A binder for this site has to cover a helical surface where greasy side chains lie right beside charged ones, and burying the first kind risks stripping water from the second. The target is the E subunit of an H+-transporting two-sector ATPase from Cellulosilyticum.

Target sequence: MVTIEQKLTLFSKLLHQDIKEETDRKFYELEKEYEKISAESRLCTDKEANELIEQAKRKAESKKIELISKGKLCSKKETMLTKEKVVERFIAALEERIKTFILTPDYKSYLTKVISGLGSLKGYANPLVIYVTEHDLETNQEFIKEALMKIGISSNKLSFKQVGEEILGGLIIEDPALNMRIDESILAMLEENKDSIVEKITLAIGEVGGKDE

Starting binder: SNMTKEEREERAAILAHAAAALRSVIKEMREDGGEGNSMLQKGSIETLEEIVKELEERVKELLS

Computed backbone of the complex, before any changes:
Amino acid sequence: MVTIEQKLTLFSKLLHQDIKEETDRKFYELEKEYEKISAESRLCTDKEANELIEQAKRKAESKKIELISKGKLCSKKETMLTKEKVVERFIAALEERIKTFILTPDYKSYLTKVISGLGSLKGYANPLVIYVTEHDLETNQEFIKEALMKIGISSNKLSFKQVGEEILGGLIIEDPALNMRIDESILAMLEENKDSIVEKITLAIGEVGGKDE
Amino acid sequence: SNMTKEEREERAAILAHAAAALRSVIKEMREDGGEGNSMLQKGSIETLEEIVKELEERVKELLS
């Protein structure tokens, strides 16, 4: 038996049940949406953190490469400076050694070899002017004259004149009438030959410092 | 002007390599010099030997 009051009670229960089910559905949907947004926010934050870490790693690697490059450039600079000092030291020391050599008896042997090698002057008939340093004019004139006579030049064809000490030693031979000049000075010999040795030094040292692959 | 140990070792390596390079040049000049025992070539070899000794002494100082 169903009364009006029982029908109203049943209707109210069904209505409240419908409202509860809709409210529960809305809460469930809201919780799911919040969980989704929260998970997406966490993934975004993790992704940004990882990007910052990777950016920092790339910056550190770039800085490392830069420092290695600067170290290699500094080492190359030091090798170039060492090369320049060795060449400068070699030239200076070689010149001092030559200046000492000119004062030794072996210098006379050197002059003899140079003069005996003057094939173009063998038996030369015209007057010649022989230029030597003041030191050699005072000390070695007769020796040089004798050496020139041995290659067939008459002593009455030779006149000796002083030239500046800048030639270091040796002799310069001129025939002023024919405008002929032979430069057998030590300065000329040094200038002709030292560049080859300096080039060998430069190449050998430069390759040591420059052979980084 | 105080160098670190690593800087001293690096500079010593540069000077040692330079000395070794000069010893190689001296060897080449002696092998060629059999035909040309000129005063200049002999003086050049002796000068290079002197420089090698100076470089090697500097290497010892840097590594001491």

The binder has two helices joined by a loop and is 64 residues long, so every higher residue number below belongs to the target. All structures and binding verdicts here come from computation, not experiment. Each trial is compared with the parent sequence, meaning the leading design at that point.

Trial 1 is E46Q/E49Q, in helix 2. E46 forms a salt bridge with target R97, while E49 has no stable partner. The modelled interface improves. Q46 hydrogen-bonds to R97, and Q49 still makes no lasting contact. Less crowding of negative charge on this helix might help, though neither replacement is isolated. Both enter the parent sequence.

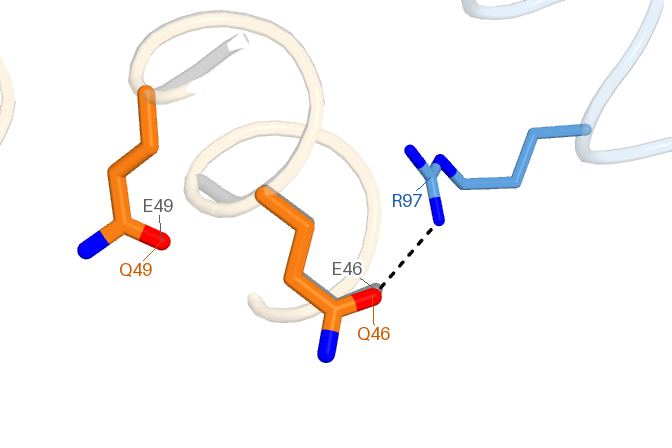
E46Q/E49Q near target R97, with old side chains in gray, new ones in orange and target residues in blue. Throughout, dashed lines are the polar contacts of just the one model drawn; the text goes by what most predictions agree on, which may be fewer bonds.

Trial 2, E28A/E50Q, changes a helix 1 glutamate that grazes K200 and a helix 2 glutamate paired with R97. Predicted binding is weaker. A28 loses touch, Q50 offers only a hydrogen bond, and Q46 loses its own bond to R97. With position 46 already neutral, the arginine may need its remaining acidic partner.

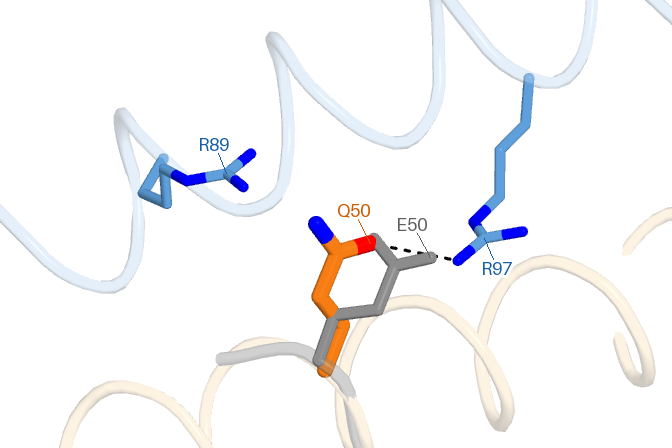
E50Q with target R89 and R97.

Trial 3 makes M29Y/N37W/M39W. M29 rests on I197, loop residue N37 brushes M189, and M39 lies against F101 and Y110. The result is a poorer predicted binder. Y29 shifts to K200, W37 finds no stable partner, and W39 adds I98 and M189. Giving up the hydrophobic contact with I197 could contribute, but the cause is unresolved.

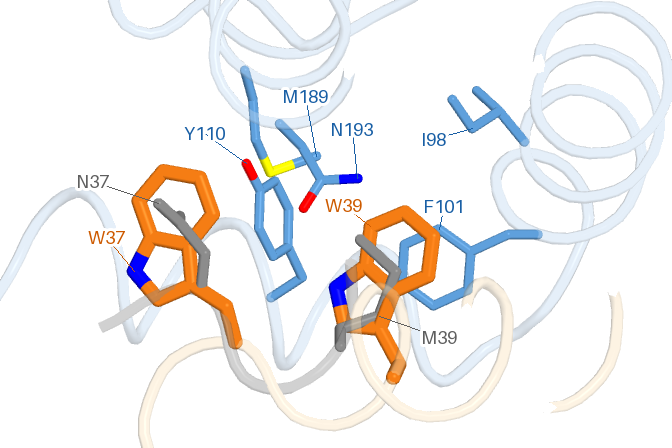
M39W and N37W with target I98, F101, Y110, M189 and N193.

In trial 4, V25D/S44I/T47Y, the original valine touches K200, the serine touches F90, and the threonine meets F90 and A93 while hydrogen-bonding to R97. The modelled interface deteriorates sharply. No reliable binding arrangement emerges, so there are no new contacts to read. Crowding around F90 and a partly buried aspartate are both plausible causes.

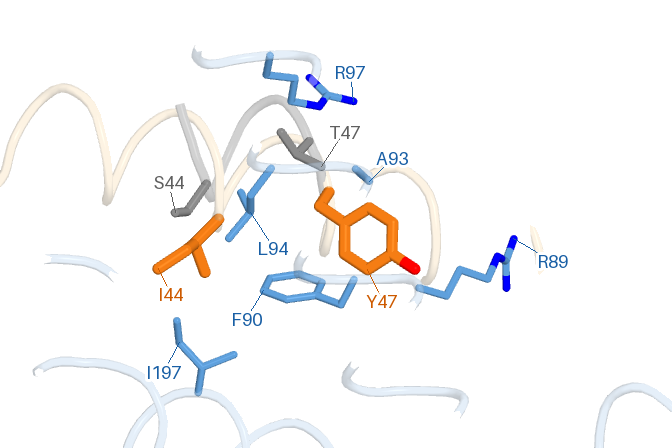
T47Y and S44I with target R89, F90, A93, L94, R97 and I197.

Trial 5 is L40V/L48K, both in helix 2. L40 contacts L94, M189 and N193, and L48 sits between F90 and I201. Predicted binding is much weaker, and the binder cannot be placed with confidence. A lysine between two hydrophobic residues would be costly to desolvate, although the shorter valine may also matter.

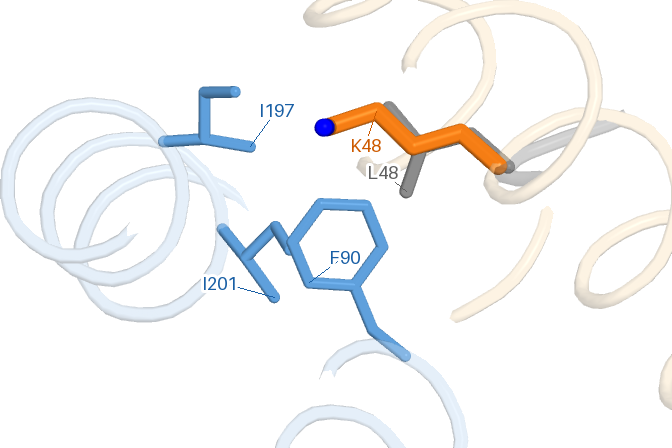
L48K laid onto the parent's pose, with target F90, I197 and I201.

Trial 6 changes only R11M, at a helix 1 arginine that forms a salt bridge with E78. This is a far poorer predicted binder. Methionine still lies along E78 but cannot pair with its charge, and binder I14 loses contact with that glutamate. The ion pair probably helps anchor this end of the helix.

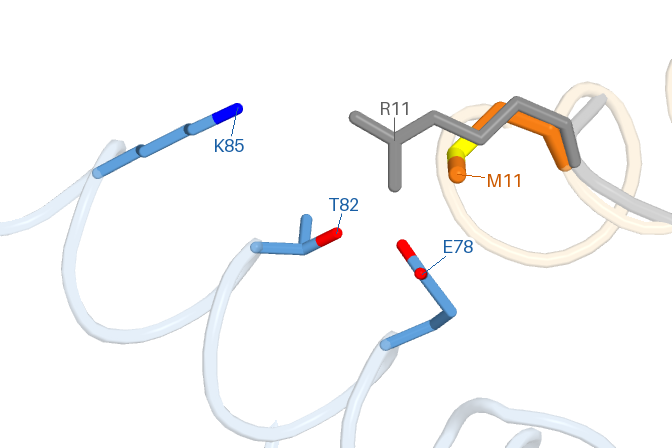
R11M with target E78, T82 and K85.

Trial 7, E54Y, replaces the helix 2 glutamate that pairs with R89. The modelled interface deteriorates. Tyrosine settles against the arginine, but a ring apparently does not make up for the opposite charge.

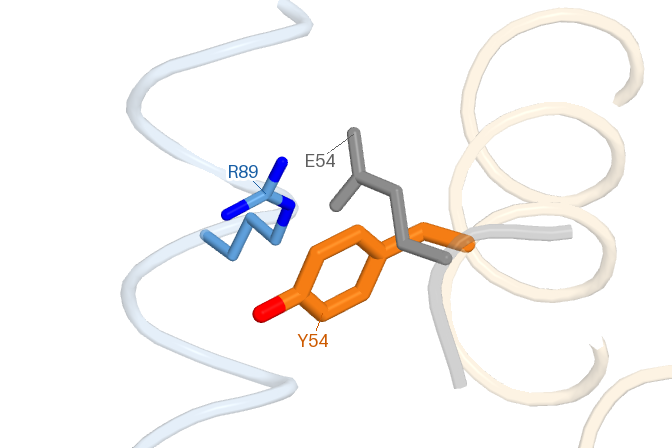
E54Y with target R89.

Trial 8 is E28D/N37P/S38P. The old residues only skim the target: E28 at K200, N37 at M189 and S38 at K113. Predicted binding is stronger. P37 now nestles against Y110 and M189, while D28 and P38 have no lasting contacts. Proline restricts the backbone, so the pair may stiffen the turn into helix 2 while adding nonpolar contact. The credit cannot be divided, and all three replacements join the parent sequence.

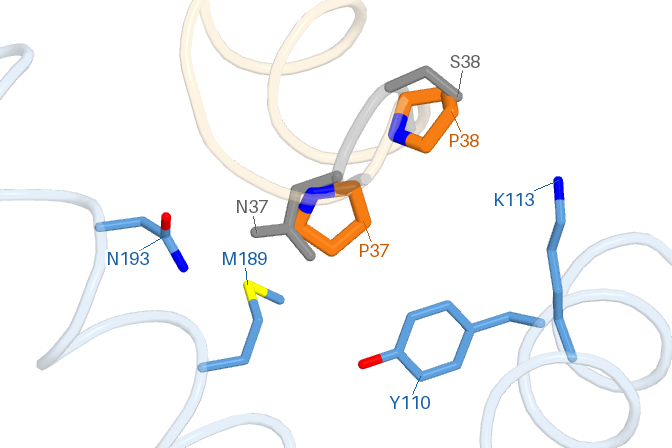
N37P and S38P with target Y110, K113, M189 and N193.

Trial 9 combines L15M/L40Y. L15 lightly touches T82, and L40 lies against L94, M189 and N193. The variant is a poorer predicted binder. M15 has no stable contact, whereas Y40 keeps the old neighbours, adds L190 and hydrogen-bonds to the N193 backbone. Binder E35 and M39 also gain contacts, so the contact pattern does not explain the decline.

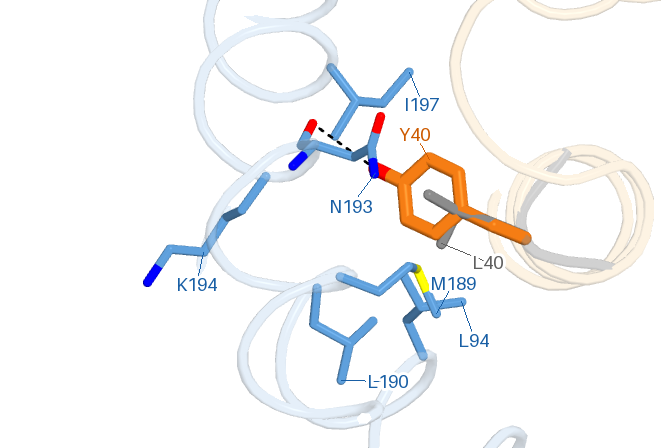
L40Y with target L94, M189, L190, N193, K194 and I197.

Trial 10 is M39W/T47Q/E54W. In this parent, M39 touches F101, Y110 and M189, T47 meets F90 and A93 and bonds to R97, and E54 pairs with R89. Predicted binding is weaker. W39 adds I98 and W54 lies against K85 and R89, but the hydrogen bond at 47 and the salt bridges at 50 and 54 disappear. As in trial 7, extra bulk seems a poor exchange for polar partners to the arginines.

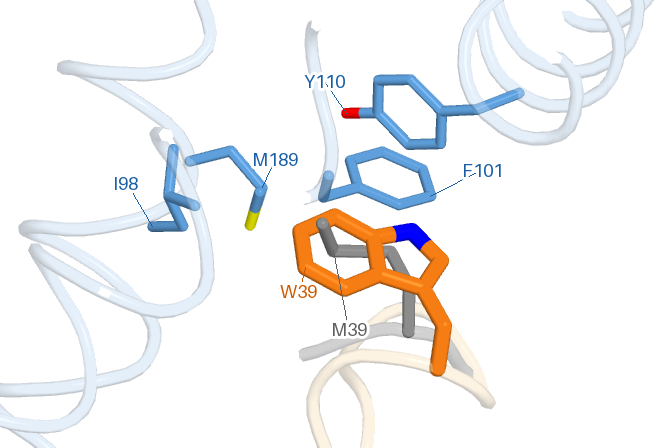
M39W with target I98, F101, Y110 and M189.

Trial 11 makes V25I/Q46E/E50H. V25 touches K200, while Q46 hydrogen-bonds to R97 and E50 forms a salt bridge with it. The modelled interface deteriorates badly. I25 adds I201 and E46 pairs with R97, but H50 has no stable partner and M39 leaves Y110. An acid at 46 may be unable to stand in for one at 50, though the larger isoleucine could also disturb the fit.

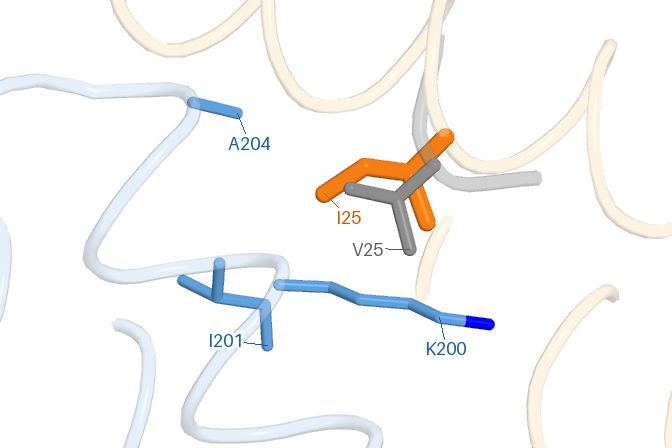
V25I with target K200, I201 and A204.

Trial 12, L48V, shortens the leucine that spans F90 and I201. Predicted binding is much weaker. Valine keeps F90 but no longer reaches I201, probably leaving a gap, and it also suits a helix less well. Being hydrophobic is apparently not enough here.

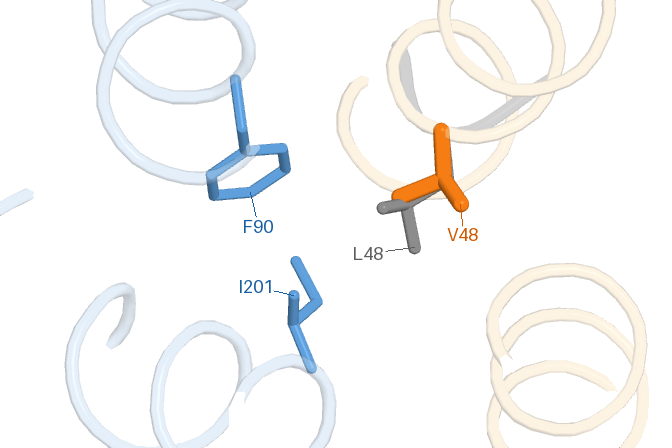
L48V with target F90 and I201.

Trial 13 is G43L, at a helix 2 glycine in marginal contact with L94 and R97. This is a better predicted binder. Leucine reaches I98 and F101, while binder L40 gains I197 and T47 gains L94, although the M29 contact with I197 and the Q46 hydrogen bond are lost. The side chain likely fills vacant hydrophobic space and steadies the helix. G43L enters the parent sequence.

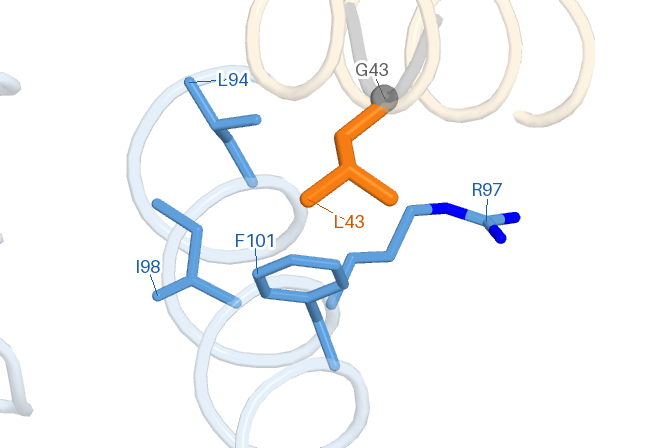
G43L with target L94, R97, I98 and F101.

Trial 14 is R11M/A21G/L40P. R11 pairs with E78 near the like-charged K85, A21 rests on A204 and I205, and L40 contacts L94, M189, N193 and I197. The modelled interface deteriorates. M11 lacks the salt bridge, G21 just skims A204, and P40 retains only M189. These losses plausibly account for the decline, but not for its being milder than that of R11M alone in an earlier parent.

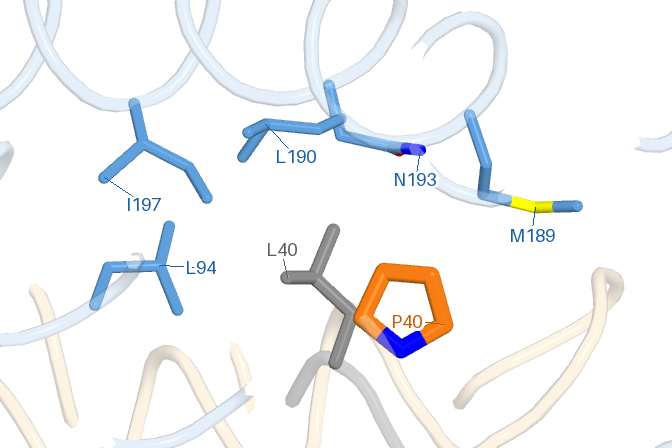
L40P with target L94, M189, L190, N193 and I197.

Trial 15 makes A21G/G36L/P37D. A21 touches A204 and I205, while in the loop G36 grazes N193 and P37 meets Y110 and M189. Predicted binding is essentially unchanged. G21 loses most of its contact, L36 reaches N193 and I197, and D37 keeps M189 while forming a salt bridge with K113. Gains and losses may cancel, and the parent sequence stays.

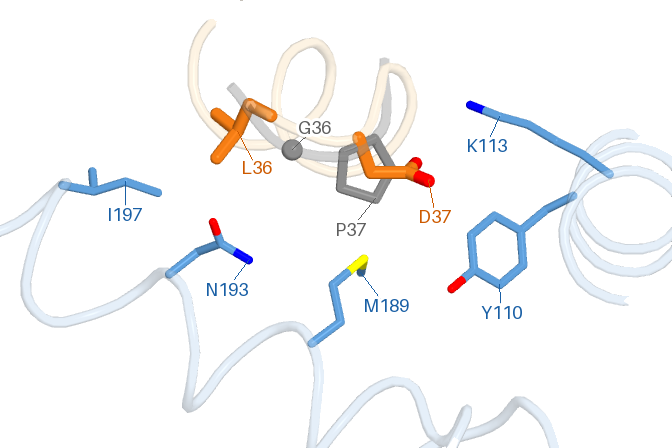
P37D and G36L with target Y110, K113, M189, N193 and I197.

Trial 16 is the reversal Q46E alone, where the glutamine now simply lies against R97. The modelled interface holds about level, and Q46 is kept. Glutamate restores a salt bridge, which may add little with E50 already serving that arginine. This cautions against crediting trial 1 to position 46 alone.

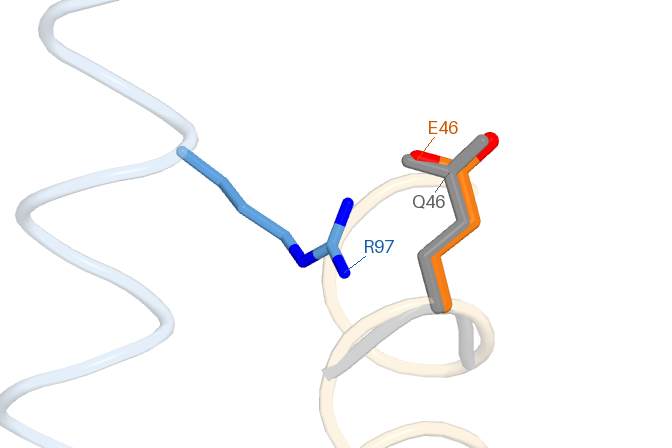
Q46E with target R97.

Trial 17, I51F, replaces a helix 2 isoleucine seated against R89 and F90. The result is a far poorer predicted binder. The ring adds V86 and A93, but on helix 1, I14 loses T82 and A18 loses I205. Phenylalanine may be too large here, shifting the other helix out of position.

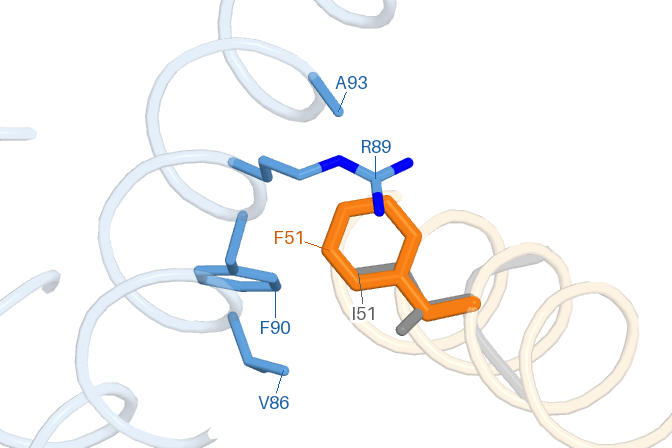
I51F with target V86, R89, F90 and A93.

Trial 18 is I14V, at a helix 1 residue touching E78 and T82. Predicted binding stays about the same. Valine keeps both contacts, suggesting that the extra carbon matters little, and the parent sequence is retained.

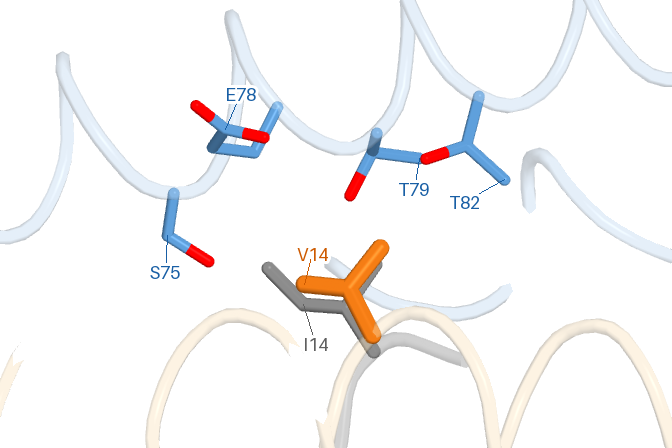
I14V with target S75, E78, T79 and T82.

The best design overall comes from trial 13 and carries E28D/N37P/S38P/G43L/E46Q/E49Q. It is a far better predicted binder than the start, with a confidently modelled interface.

Final binder: SNMTKEEREERAAILAHAAAALRSVIKDMREDGGEGPPMLQKLSIQTLQEIVKELEERVKELLS

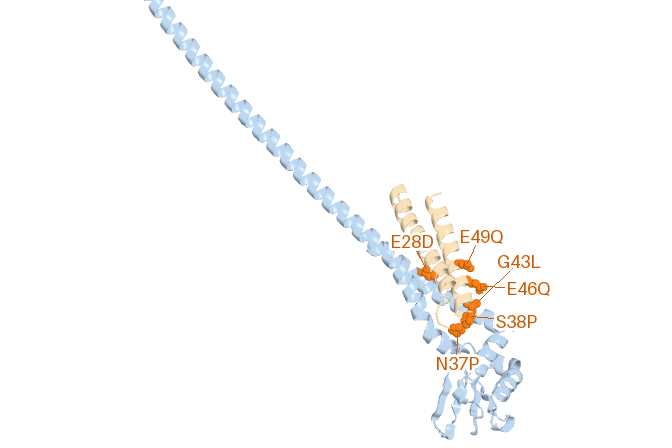
The final complex, with the target in pale blue, the binder in pale orange and side chains that differ from the start as orange spheres.

For this target, the predictions favor a closely fitted hydrophobic centre with complementary charges at its edges. On binder helix 2, that means leucine at 43 for I98 and F101, leucine at 48 to span F90 and I201, and isoleucine at 51. M39, L40, S44 and T47 complete this face, and P37 covers Y110 and M189, though those positions are only tested in combination. Helix 1 lays A18, A21, L22 and V25 against the target, mainly along K200 to I205.

Around the edge, the predictions favor R11 opposite E78, E54 opposite R89 and, less directly, E50 for R89 and R97. There is latitude for glutamine or glutamate at 46 and isoleucine or valine at 14. Avoid shortening L48, putting a large ring at 51, or trading the salt bridges at 11 and 54 for neutral bulk. No trial that introduces an aromatic residue improves predicted binding, even when it adds contacts.